# Substitutions in a nanobody against an Aspergillus GXWXG protein

The target is a GXWXG protein-domain-containing protein from Aspergillus.

Target sequence: MAGPEEQFIQLTKATGLVPESTVENVYNQLKPVPPSFLIGKWDGGDIDTGHIGHKLLKDMKWAGKDFRSVDDGDPIMVYDAEGNRVWREDWGHCSLREMVYRGVTSTAMIYDQKPIFDHFRYVTDNMVAGAMDTPKLFGTKGTYYFYLTRRSSSSL

Starting nanobody, numbered sequentially along the chain: QVQLQESGGGLVQPGGSLTLSCAASGYTPFIYAMGWFRQAPGKENEGVAAIRWSSGRTTYADSVKGRFTISRDNAKDTVYLRMNSLKPEDTAIYYCASSANPDFLDSDNLYWGQGTQVTVSS

Predicted complex (target, then binder):
């Protein structure tokens, strides 16, 4: 039986809707990461469970997240009309802190300007799983699951 | 989703004024820009004015510059279109639109209101 990391990777490759409970069960088995693990630039993707976050992030053309230090990052990088990867300044900056989530201490990203916590777990040395914890924005409409893949140090 | 409700349309004489409003509800933190399009009978849908949500930066179609003013009230999640010096050619259905990204002109990625009729009688 594949481990939770391999299972999560397979969920990211699904071509249709994935039940949220399936993603939750796999995510809950993933190992923590420290804040220093997140430093760098990351491309974003998600797992489509039918959560409204899928459409909302797709519509904003969400590209990923950039973390310069544990005290300073850009949670929302987007593609503009010309295809350039740019910071969406109205979502502000962010920080990284350890936080207990679902009984596990791992790194959370805290938005400076939105009531949202993103909770990360280990998948590979170049990939993390994320769970968007935002009772004030999405309430009880379930959990939006996403992932970040580390960008190459060389420009594309 | 973001939901948009227009109001303020009606019948006005040439040279008159109207103010349209559009209230946004739903997932409003995701709004990047809002604006107005219009469609006259037999014509293509035309961008009229847009405003960036956070910065307040505005753009206008050449045909309305100096006559129309777009503004916003972010506390009420509402944009306004003040239309002065109205002409018969301004007669159209006016649609409020909202975008989650910088490409406001890509109509396939806009959230639309129901439209409100503006008629300038000649």
């Amino acid at each position: 039986m594949a481990g939770p990391e391999e299972q999560f990777i397979q969920l990211t490759k699904a071509t249709g809707l994935v039940p949220e409970s399936t993603v939750e069960n796999v995510y809950n088995q993933l190992k923590p990461v420290p804040p220093s693990f997140l430093i760098g630039k990351w491309d974003g993707g998600d797992i489509d469970t039918g959560h409204i976050g899928h459409k909302l992030l797709k519509d904003m053309k969400w590209a990923g997240k950039d973390f310069r230090s544990v005290d300073d990052g850009d949670p929302i990088m987007v593609y503009d009309a010309e295809g350039n990867r740019v910071w969406r300044e109205d979502w502000g900056h962010c920080s990284l802190r350890e936080m207990v989530y679902r009984g596990v201490t791992s790194t959370a990203m805290i938005y400076d300007q939105k009531p949202i916590f993103d909770h990360f777990r280990y998948v590979t040395d170049n990939m993390v799983a994320g769970a968007m914890d935002t009772p004030k924005l999405f309430g009880t409409k379930g959990t939006y699951y996403f992932y970040l893949t580390r960008r190459s140090s060389s420009s594309l | 989703q973001v939901q948009l409700q227009e109001s303020g349309g009606g019948l006005v004489q040439p040279g008159g004024s109207l103010t349209l409003s559009c209230a946004a509800s739903g997932y409003t933190p995701f709004i990047y820009a809002m604006g107005w399009f219009r469609q006259a009978p037999g014509k293509e849908n035309e961008g009229v004015a847009a405003i960036r949500w956070s910065s307040g930066r505005t753009t206008y179609a050449d045909s309305v510059k100096g006559r129309f003013t777009i503004s916003r009230d972010n506390a009420k999640d509402t944009v306004y279109l003040r239309m002065n010096s109205l002409k018969p050619e301004d007669t159209a259905i006016y649609y409020c639109a909202s975008s989650a990204n910088p490409d406001f002109l890509d109509s396939d990625n806009l959230y639309w209101g129901q439209g409100t009729q503006v008629t300038v009688s000649s």

Every structure and outcome here comes from computational prediction, with nothing measured in a laboratory.

## 1. F30W

Is the F30W mutant predicted to hold onto the target as well as the starting design does?

No, it holds on less well. In CDR1, F30 nestles among the target's L56, L57, M60, W91, L137 and F138, and its backbone hydrogen-bonds to R88. With tryptophan, no reliable binding arrangement emerges, perhaps because the larger ring crowds this hydrophobic pocket. F30 stays.

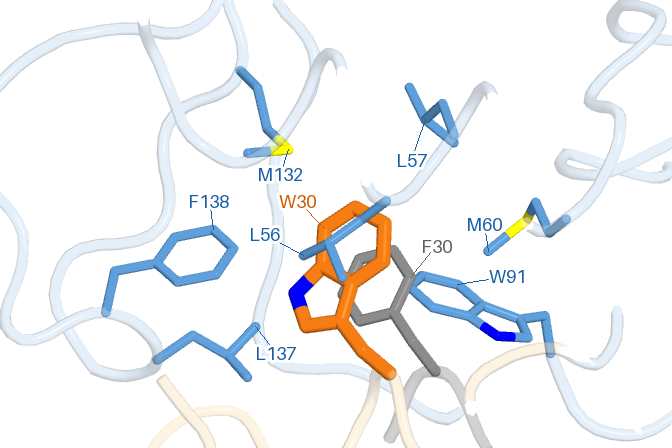
F30W beside target L56, L57, M60, W91, L137 and F138, with the old side chain gray, the new one orange and target residues blue. In every panel, a dashed line is a polar contact in that particular model; the description keeps to bonds found in a majority of the models.

## 2. P29K/P102V

Does P29K/P102V give the target a stronger predicted partner than the starting design?

Yes, a far stronger one. In CDR3, P102 has no lasting contact, whereas valine rests against the target's V78 and D80. In CDR1, lysine keeps P29's contact with target L137 but loses its backbone hydrogen bond to W91, and binder F30 slips away from target L57. Valine's added packing is a plausible cause, though neither substitution is tested alone. Both are carried forward.

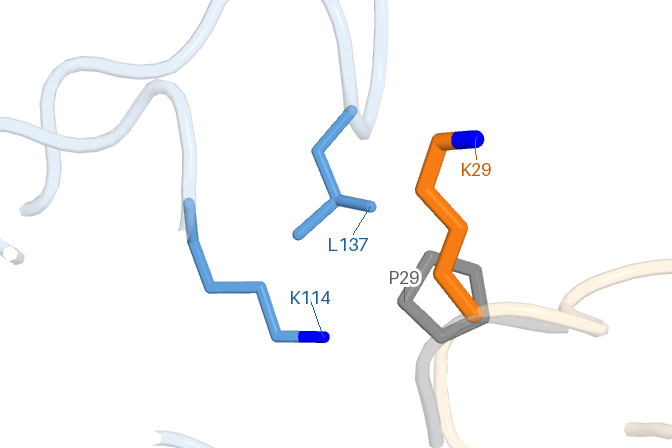
P29K beside target K114 and L137.

## 3. S54H/A100E

How would predicted binding shift if the best design so far took on S54H/A100E?

It would likely weaken sharply. S54 in CDR2 touches target D90, while A100 in CDR3 lies against target D59 and hydrogen-bonds to R88 through its backbone. The mutant cannot be placed with confidence. Glutamate may be repelled by D59, although histidine could also be responsible. Both are discarded.

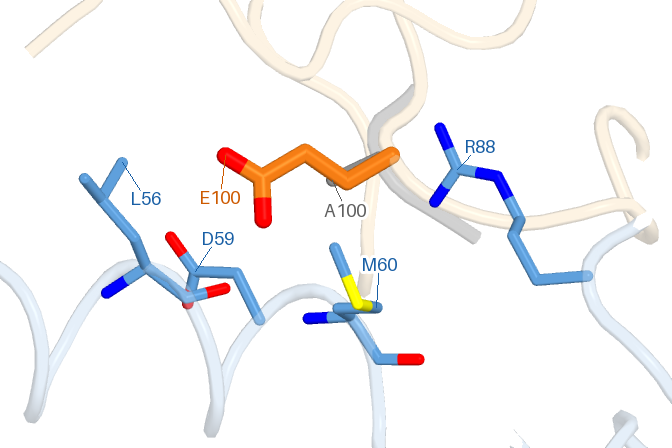
A100E, overlaid on the earlier pose, with target L56, D59, M60 and R88.

## 4. Y27L/S54L

Is the Y27L/S54L mutant expected to grip the target as well as the best design so far?

No, far less well. Y27 in CDR1 covers the target's hydrophobic I52, L56 and F138, and S54 sits by its acidic D90. With both leucines, the modelled complex becomes uncertain. Leucine may cover less of the patch than an aromatic ring, or suit D90's surroundings poorly. Neither is kept.

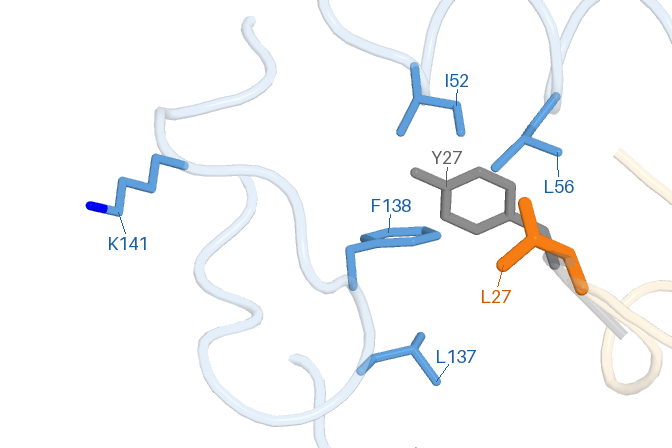
Y27L beside target I52, L56, L137 and F138.

## 5. N101T/D103F

Would N101T/D103F make a stronger predicted partner than the best design so far?

No, a much weaker one. In CDR3, N101 leans on target K61. D103 touches target A81 and hydrogen-bonds to its backbone, while lying near the like-charged D80. The mutant has no dependable pose. Phenylalanine removes that repulsion, but its bulky side chain cannot make the hydrogen bond, and threonine may add to the cost. The pair is dropped.

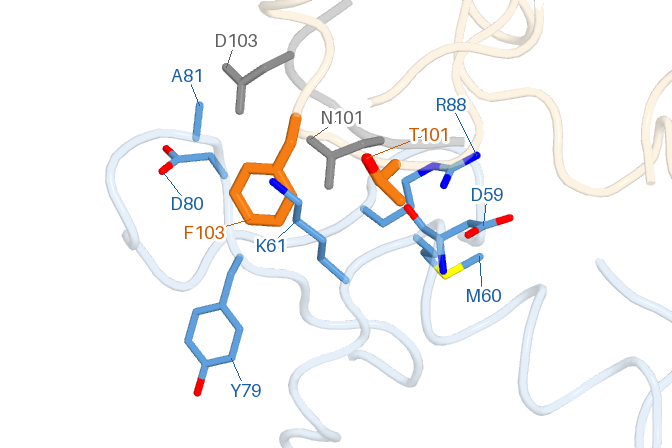
N101T/D103F, overlaid on the earlier pose, with target K61, D80 and A81.

## 6. Y32D/Y111L

What would Y32D/Y111L do to predicted binding, relative to the best design so far?

It would probably weaken it greatly. Y32 in CDR1 lies along the target's R88 and D90 and hydrogen-bonds to E89. Y111 in CDR3 hydrogen-bonds to target D59. No convincing complex is found for the mutant. Aspartate would bring negative charge to an acidic spot, and leucine has no hydroxyl to offer D59. Both tyrosines stay.

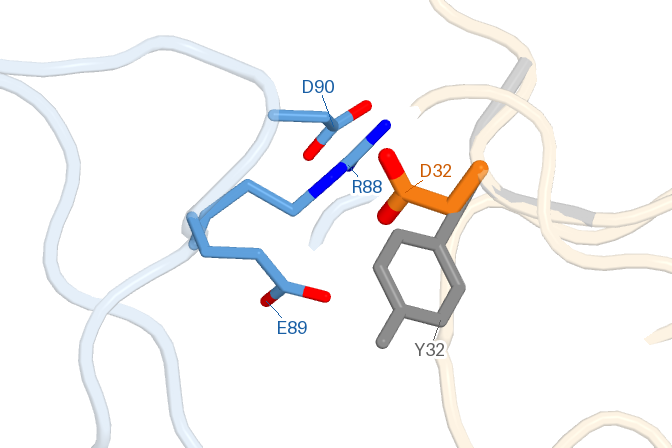
Y32D, overlaid on the earlier pose, with target R88, E89 and D90.

## 7. Y32V/Y111H

Does the Y32V/Y111H mutant hold on as well as the best design so far in the prediction?

No, far less well, and its placement is uncertain. Valine is uncharged, so repulsion cannot explain this result. It lacks Y32's reach and its hydroxyl for target E89, while histidine may be too short to replace Y111's bond to target D59. The two effects cannot be separated, and neither substitution is kept.

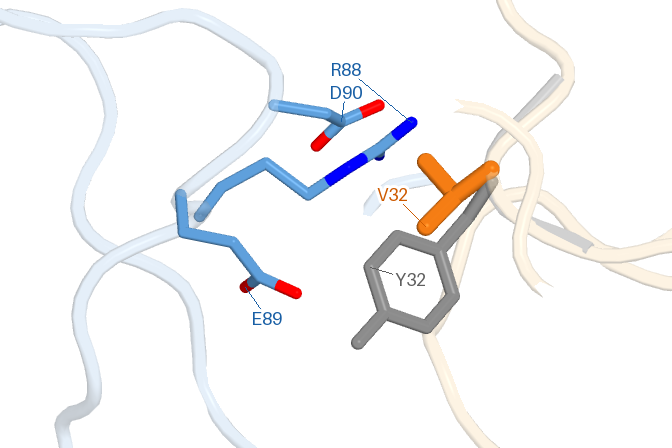
Y32V, overlaid on the earlier pose, with target R88, E89 and D90.

## 8. R52K/N101W

Is R52K/N101W predicted to give the target a stronger partner than the best design so far?

No, a far weaker one. R52 in CDR2 forms a salt bridge with target E89, and N101 touches target K61. The mutant settles into no trustworthy pose. Lysine preserves the charge but not arginine's reach or hydrogen-bonding geometry, and tryptophan may be too large for asparagine's place. Both are set aside.

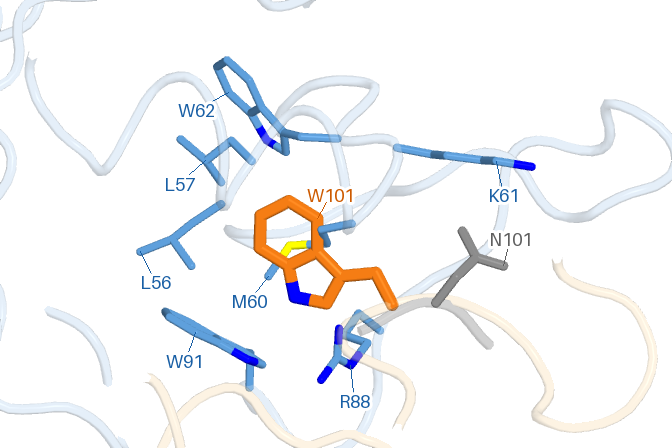
N101W, overlaid on the earlier pose, with target M60, K61, W62 and R88.

## 9. D103S

How would predicted binding change if the best design so far took on D103S?

It would probably strengthen. Like aspartate, serine touches target A81 and hydrogen-bonds to its backbone, but it places no negative charge next to target D80. Because this substitution comes alone, the gain belongs to it, most likely through relief of that repulsion. S103 is carried forward.

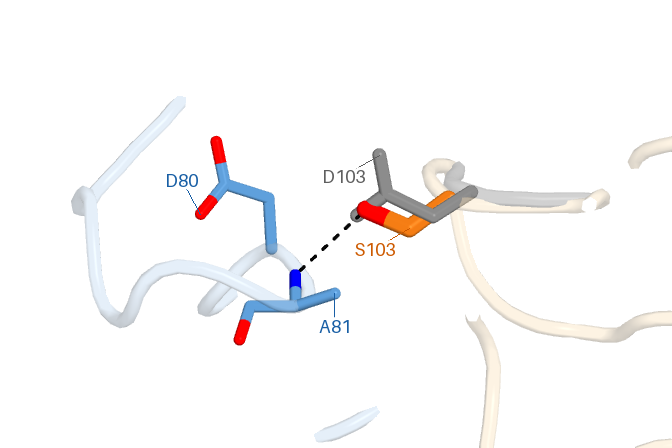
D103S beside target D80 and A81.

## 10. I31K/Y32N

Is the I31K/Y32N mutant expected to hold the target as firmly as the best design so far?

No, much less firmly. In CDR1, I31's backbone hydrogen-bonds to target R88, while Y32 spans target R88, E89 and D90 and hydrogen-bonds to E89. The mutant's binding arrangement is unresolved. Asparagine is polar but may be too short for this surface, and lysine could be repelled by R88. Neither is adopted.

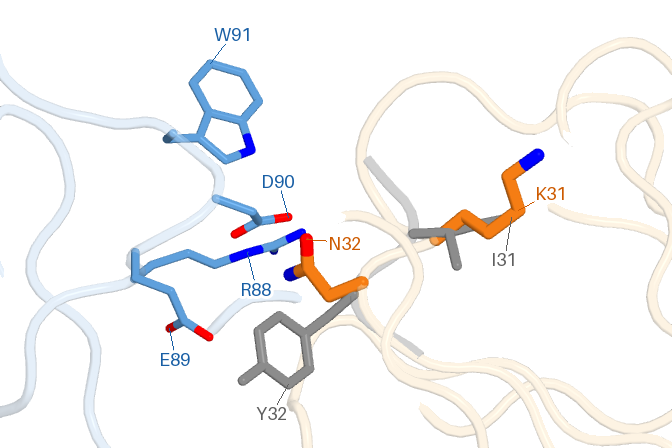
I31K/Y32N, overlaid on the earlier pose, with target R88, E89, D90 and W91.

## 11. K29W/F104G

Does K29W/F104G offer the target a stronger predicted partner than the best design so far?

Yes, a stronger one. K29 touches only target L137, whereas tryptophan spreads across W91, P115, I116 and L137, a hydrophobic surface suited to a broad ring. Position 104 in CDR3 makes no persistent contact as either residue. Elsewhere, binder V102 reaches target R88, binder D108 forms a salt bridge with target K61, and binder N109 hydrogen-bonds to target D59. Glycine may let CDR3 settle differently, so tryptophan cannot take sole credit. Both are carried forward.

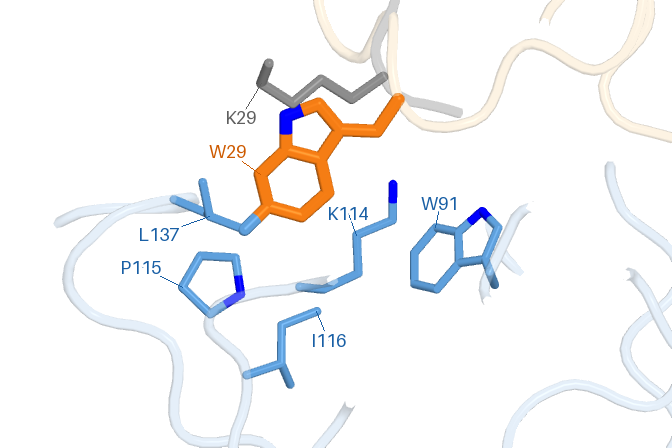
K29W beside target W91, P115, I116 and L137.

## 12. F30G/S103E

Which way would predicted binding move if the best design so far acquired F30G/S103E?

It would likely weaken steeply. F30 sits among target L56, L57, M60 and W91, and S103 hydrogen-bonds to the backbone of target A81. No credible pose remains in the mutant. Glycine would empty the hydrophobic pocket, and glutamate would restore negative charge near target D80. Either could be costly, and both are dropped.

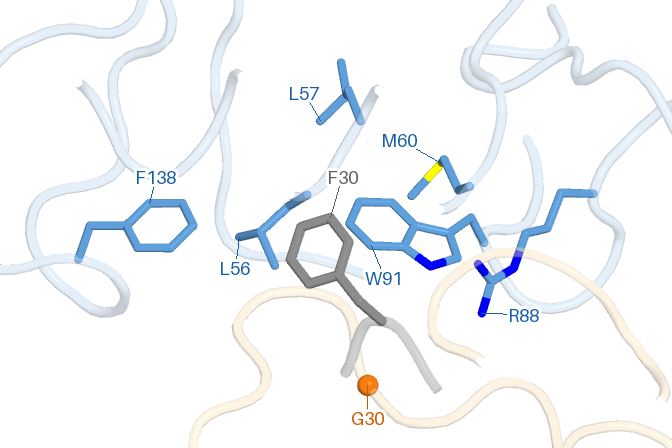
F30G, overlaid on the earlier pose, with target L56, L57, M60 and W91.

## 13. N109Q

Is the N109Q mutant predicted to hold on as well as the best design so far?

Yes, about as well. In CDR3, N109 hydrogen-bonds to target D59, whereas the longer glutamine only grazes K58, D59 and K61. Meanwhile, binder W29 gains a backbone hydrogen bond to target W91. The bond from position 109 seems dispensable, or its loss is offset. With no clear gain, N109 stays.

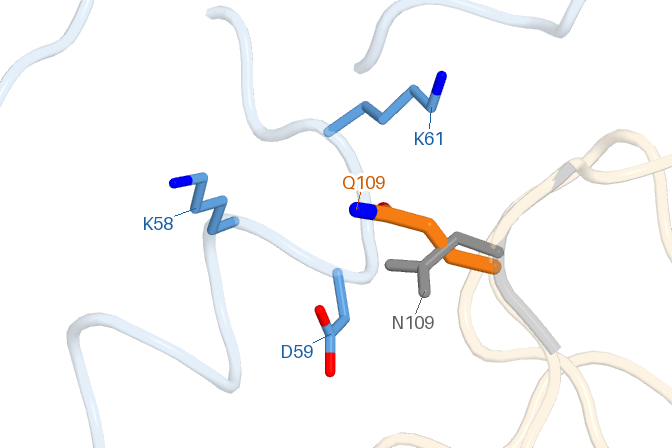
N109Q beside target K58, D59 and K61.

## 14. Y32M/N109K

Would Y32M/N109K yield a stronger predicted partner than the best design so far?

No, a weaker one. Methionine keeps Y32's contact with target R88 but loses D90 and E89, including the hydrogen bond. Lysine touches target D59 without N109's hydrogen bond and comes near the positively charged K55. Binder W29 again gains its backbone bond to target W91. Since N109Q is tolerated, the lost tyrosine contacts or the new repulsion are the likelier causes. Neither substitution is kept.

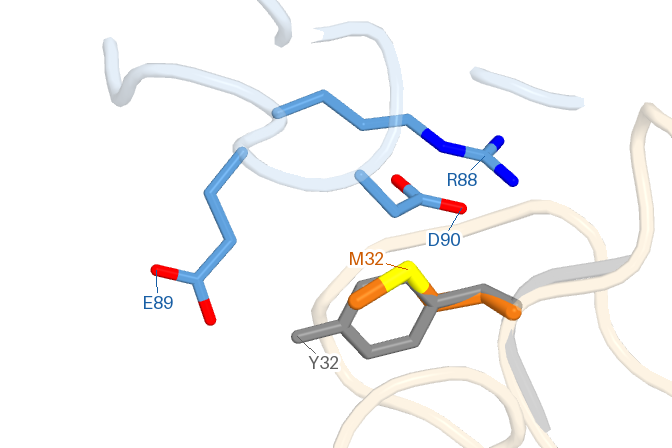
Y32M beside target R88, E89 and D90.

## 15. A100M

How would predicted binding respond if the best design so far took on A100M?

It would probably not shift. Methionine, like alanine, lies against target D59 and M60 and keeps the backbone hydrogen bond to R88. Binder W29 adds its backbone bond to target W91, and binder Y111 packs more against target D59, without clear benefit. There appears to be room for a longer neutral side chain, but no reward for it. A100 stays.

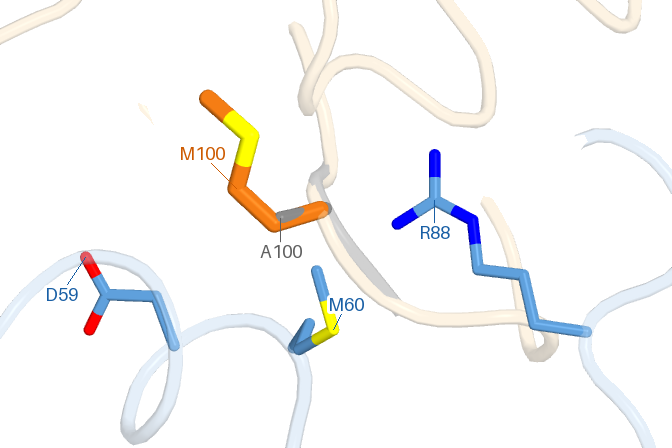
A100M beside target D59, M60 and R88.

## 16. N101T/V102P

Is the N101T/V102P mutant expected to hold on as well as the best design so far?

No, less well. N101 now hydrogen-bonds to the backbone of target M60 and Y79, whereas threonine merely touches M60 and K61. Proline retains V102's contacts with target V78 and D80 but loses R88. Binder Y32 also parts from target E89 and D90. Binder Y27 gains contact with target L137, and binder W29 bonds to target W91, but these apparently do not compensate. Both substitutions are discarded.

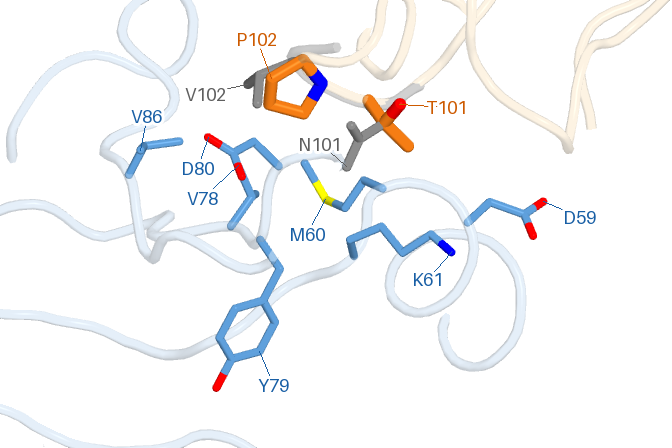
N101T/V102P beside target M60, K61, V78, Y79 and D80.

## 17. W29D/F30E

Does W29D/F30E give the target a stronger predicted partner than the best design so far?

No, a far weaker one. W29 covers target W91, P115, I116 and L137, and F30 occupies the adjoining pocket lined by L56, L57 and M60. With two acidic replacements, the binder cannot be positioned reliably, plausibly because burying charges against these hydrophobic surfaces is costly. Both rings stay.

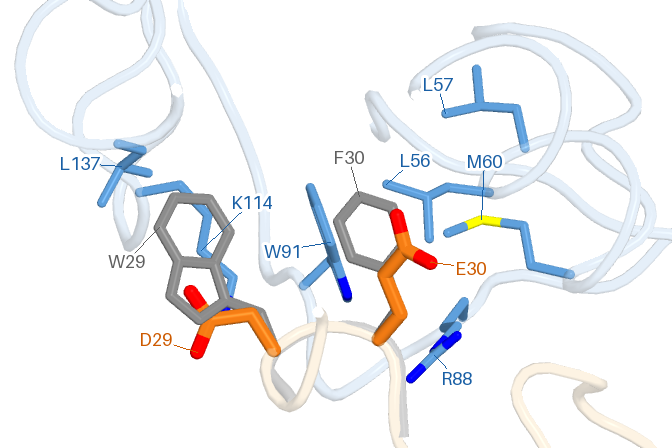
W29D/F30E, overlaid on the earlier pose, with target L56, L57, M60, W91 and L137.

## What this target wants from a binder

The best design overall is mutant 11, which differs from the start by P29W/P102V/D103S/F104G. It has a confidently modelled interface and far stronger predicted binding than the start.

Final sequence: QVQLQESGGGLVQPGGSLTLSCAASGYTWFIYAMGWFRQAPGKENEGVAAIRWSSGRTTYADSVKGRFTISRDNAKDTVYLRMNSLKPEDTAIYYCASSANVSGLDSDNLYWGQGTQVTVSS

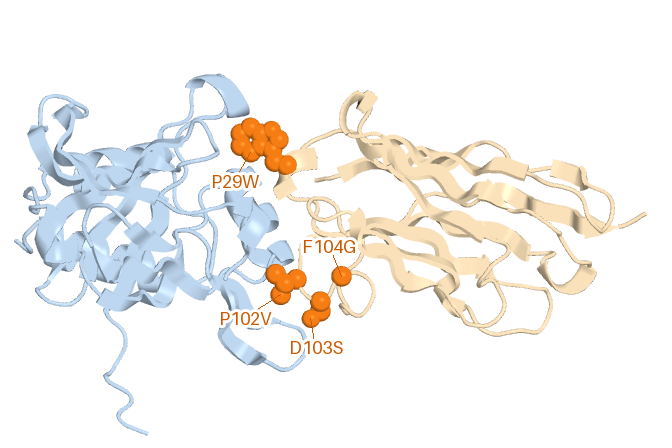
The final complex, with the target pale blue, the binder pale orange and side chains that differ from the start as orange spheres.

The predictions favor aromatic side chains in CDR1: Y27 on target I52, L56 and F138, W29 on target W91, P115, I116 and L137, and F30 in the pocket by target L57 and M60. Size appears to matter, since tryptophan at position 30 fares worse than phenylalanine. Y32 supplies both a ring and a hydroxyl for the target's R88 to D90 stretch. Every mutant replacing it does worse, though each carries a second substitution.

In CDR3, the predictions favor alanine or methionine at 100, asparagine at 101 to bond with the target's backbone, valine at 102 against target V78, and a small, neutral hydrogen-bonding residue at 103. Target R88 anchors the binder's backbone at 30, 31 and 100. Binder D108 pairs with target K61 and binder Y111 with target D59, while position 109 accepts either asparagine or glutamine.

The predictions argue against negative charge near target D80, as D103S shows most directly. Paired substitutions also suggest avoiding acidic residues near target D59, E89 and D90 or in the hydrophobic pocket, bulky rings at binder positions 101 and 103, and smaller replacements for the CDR1 aromatics.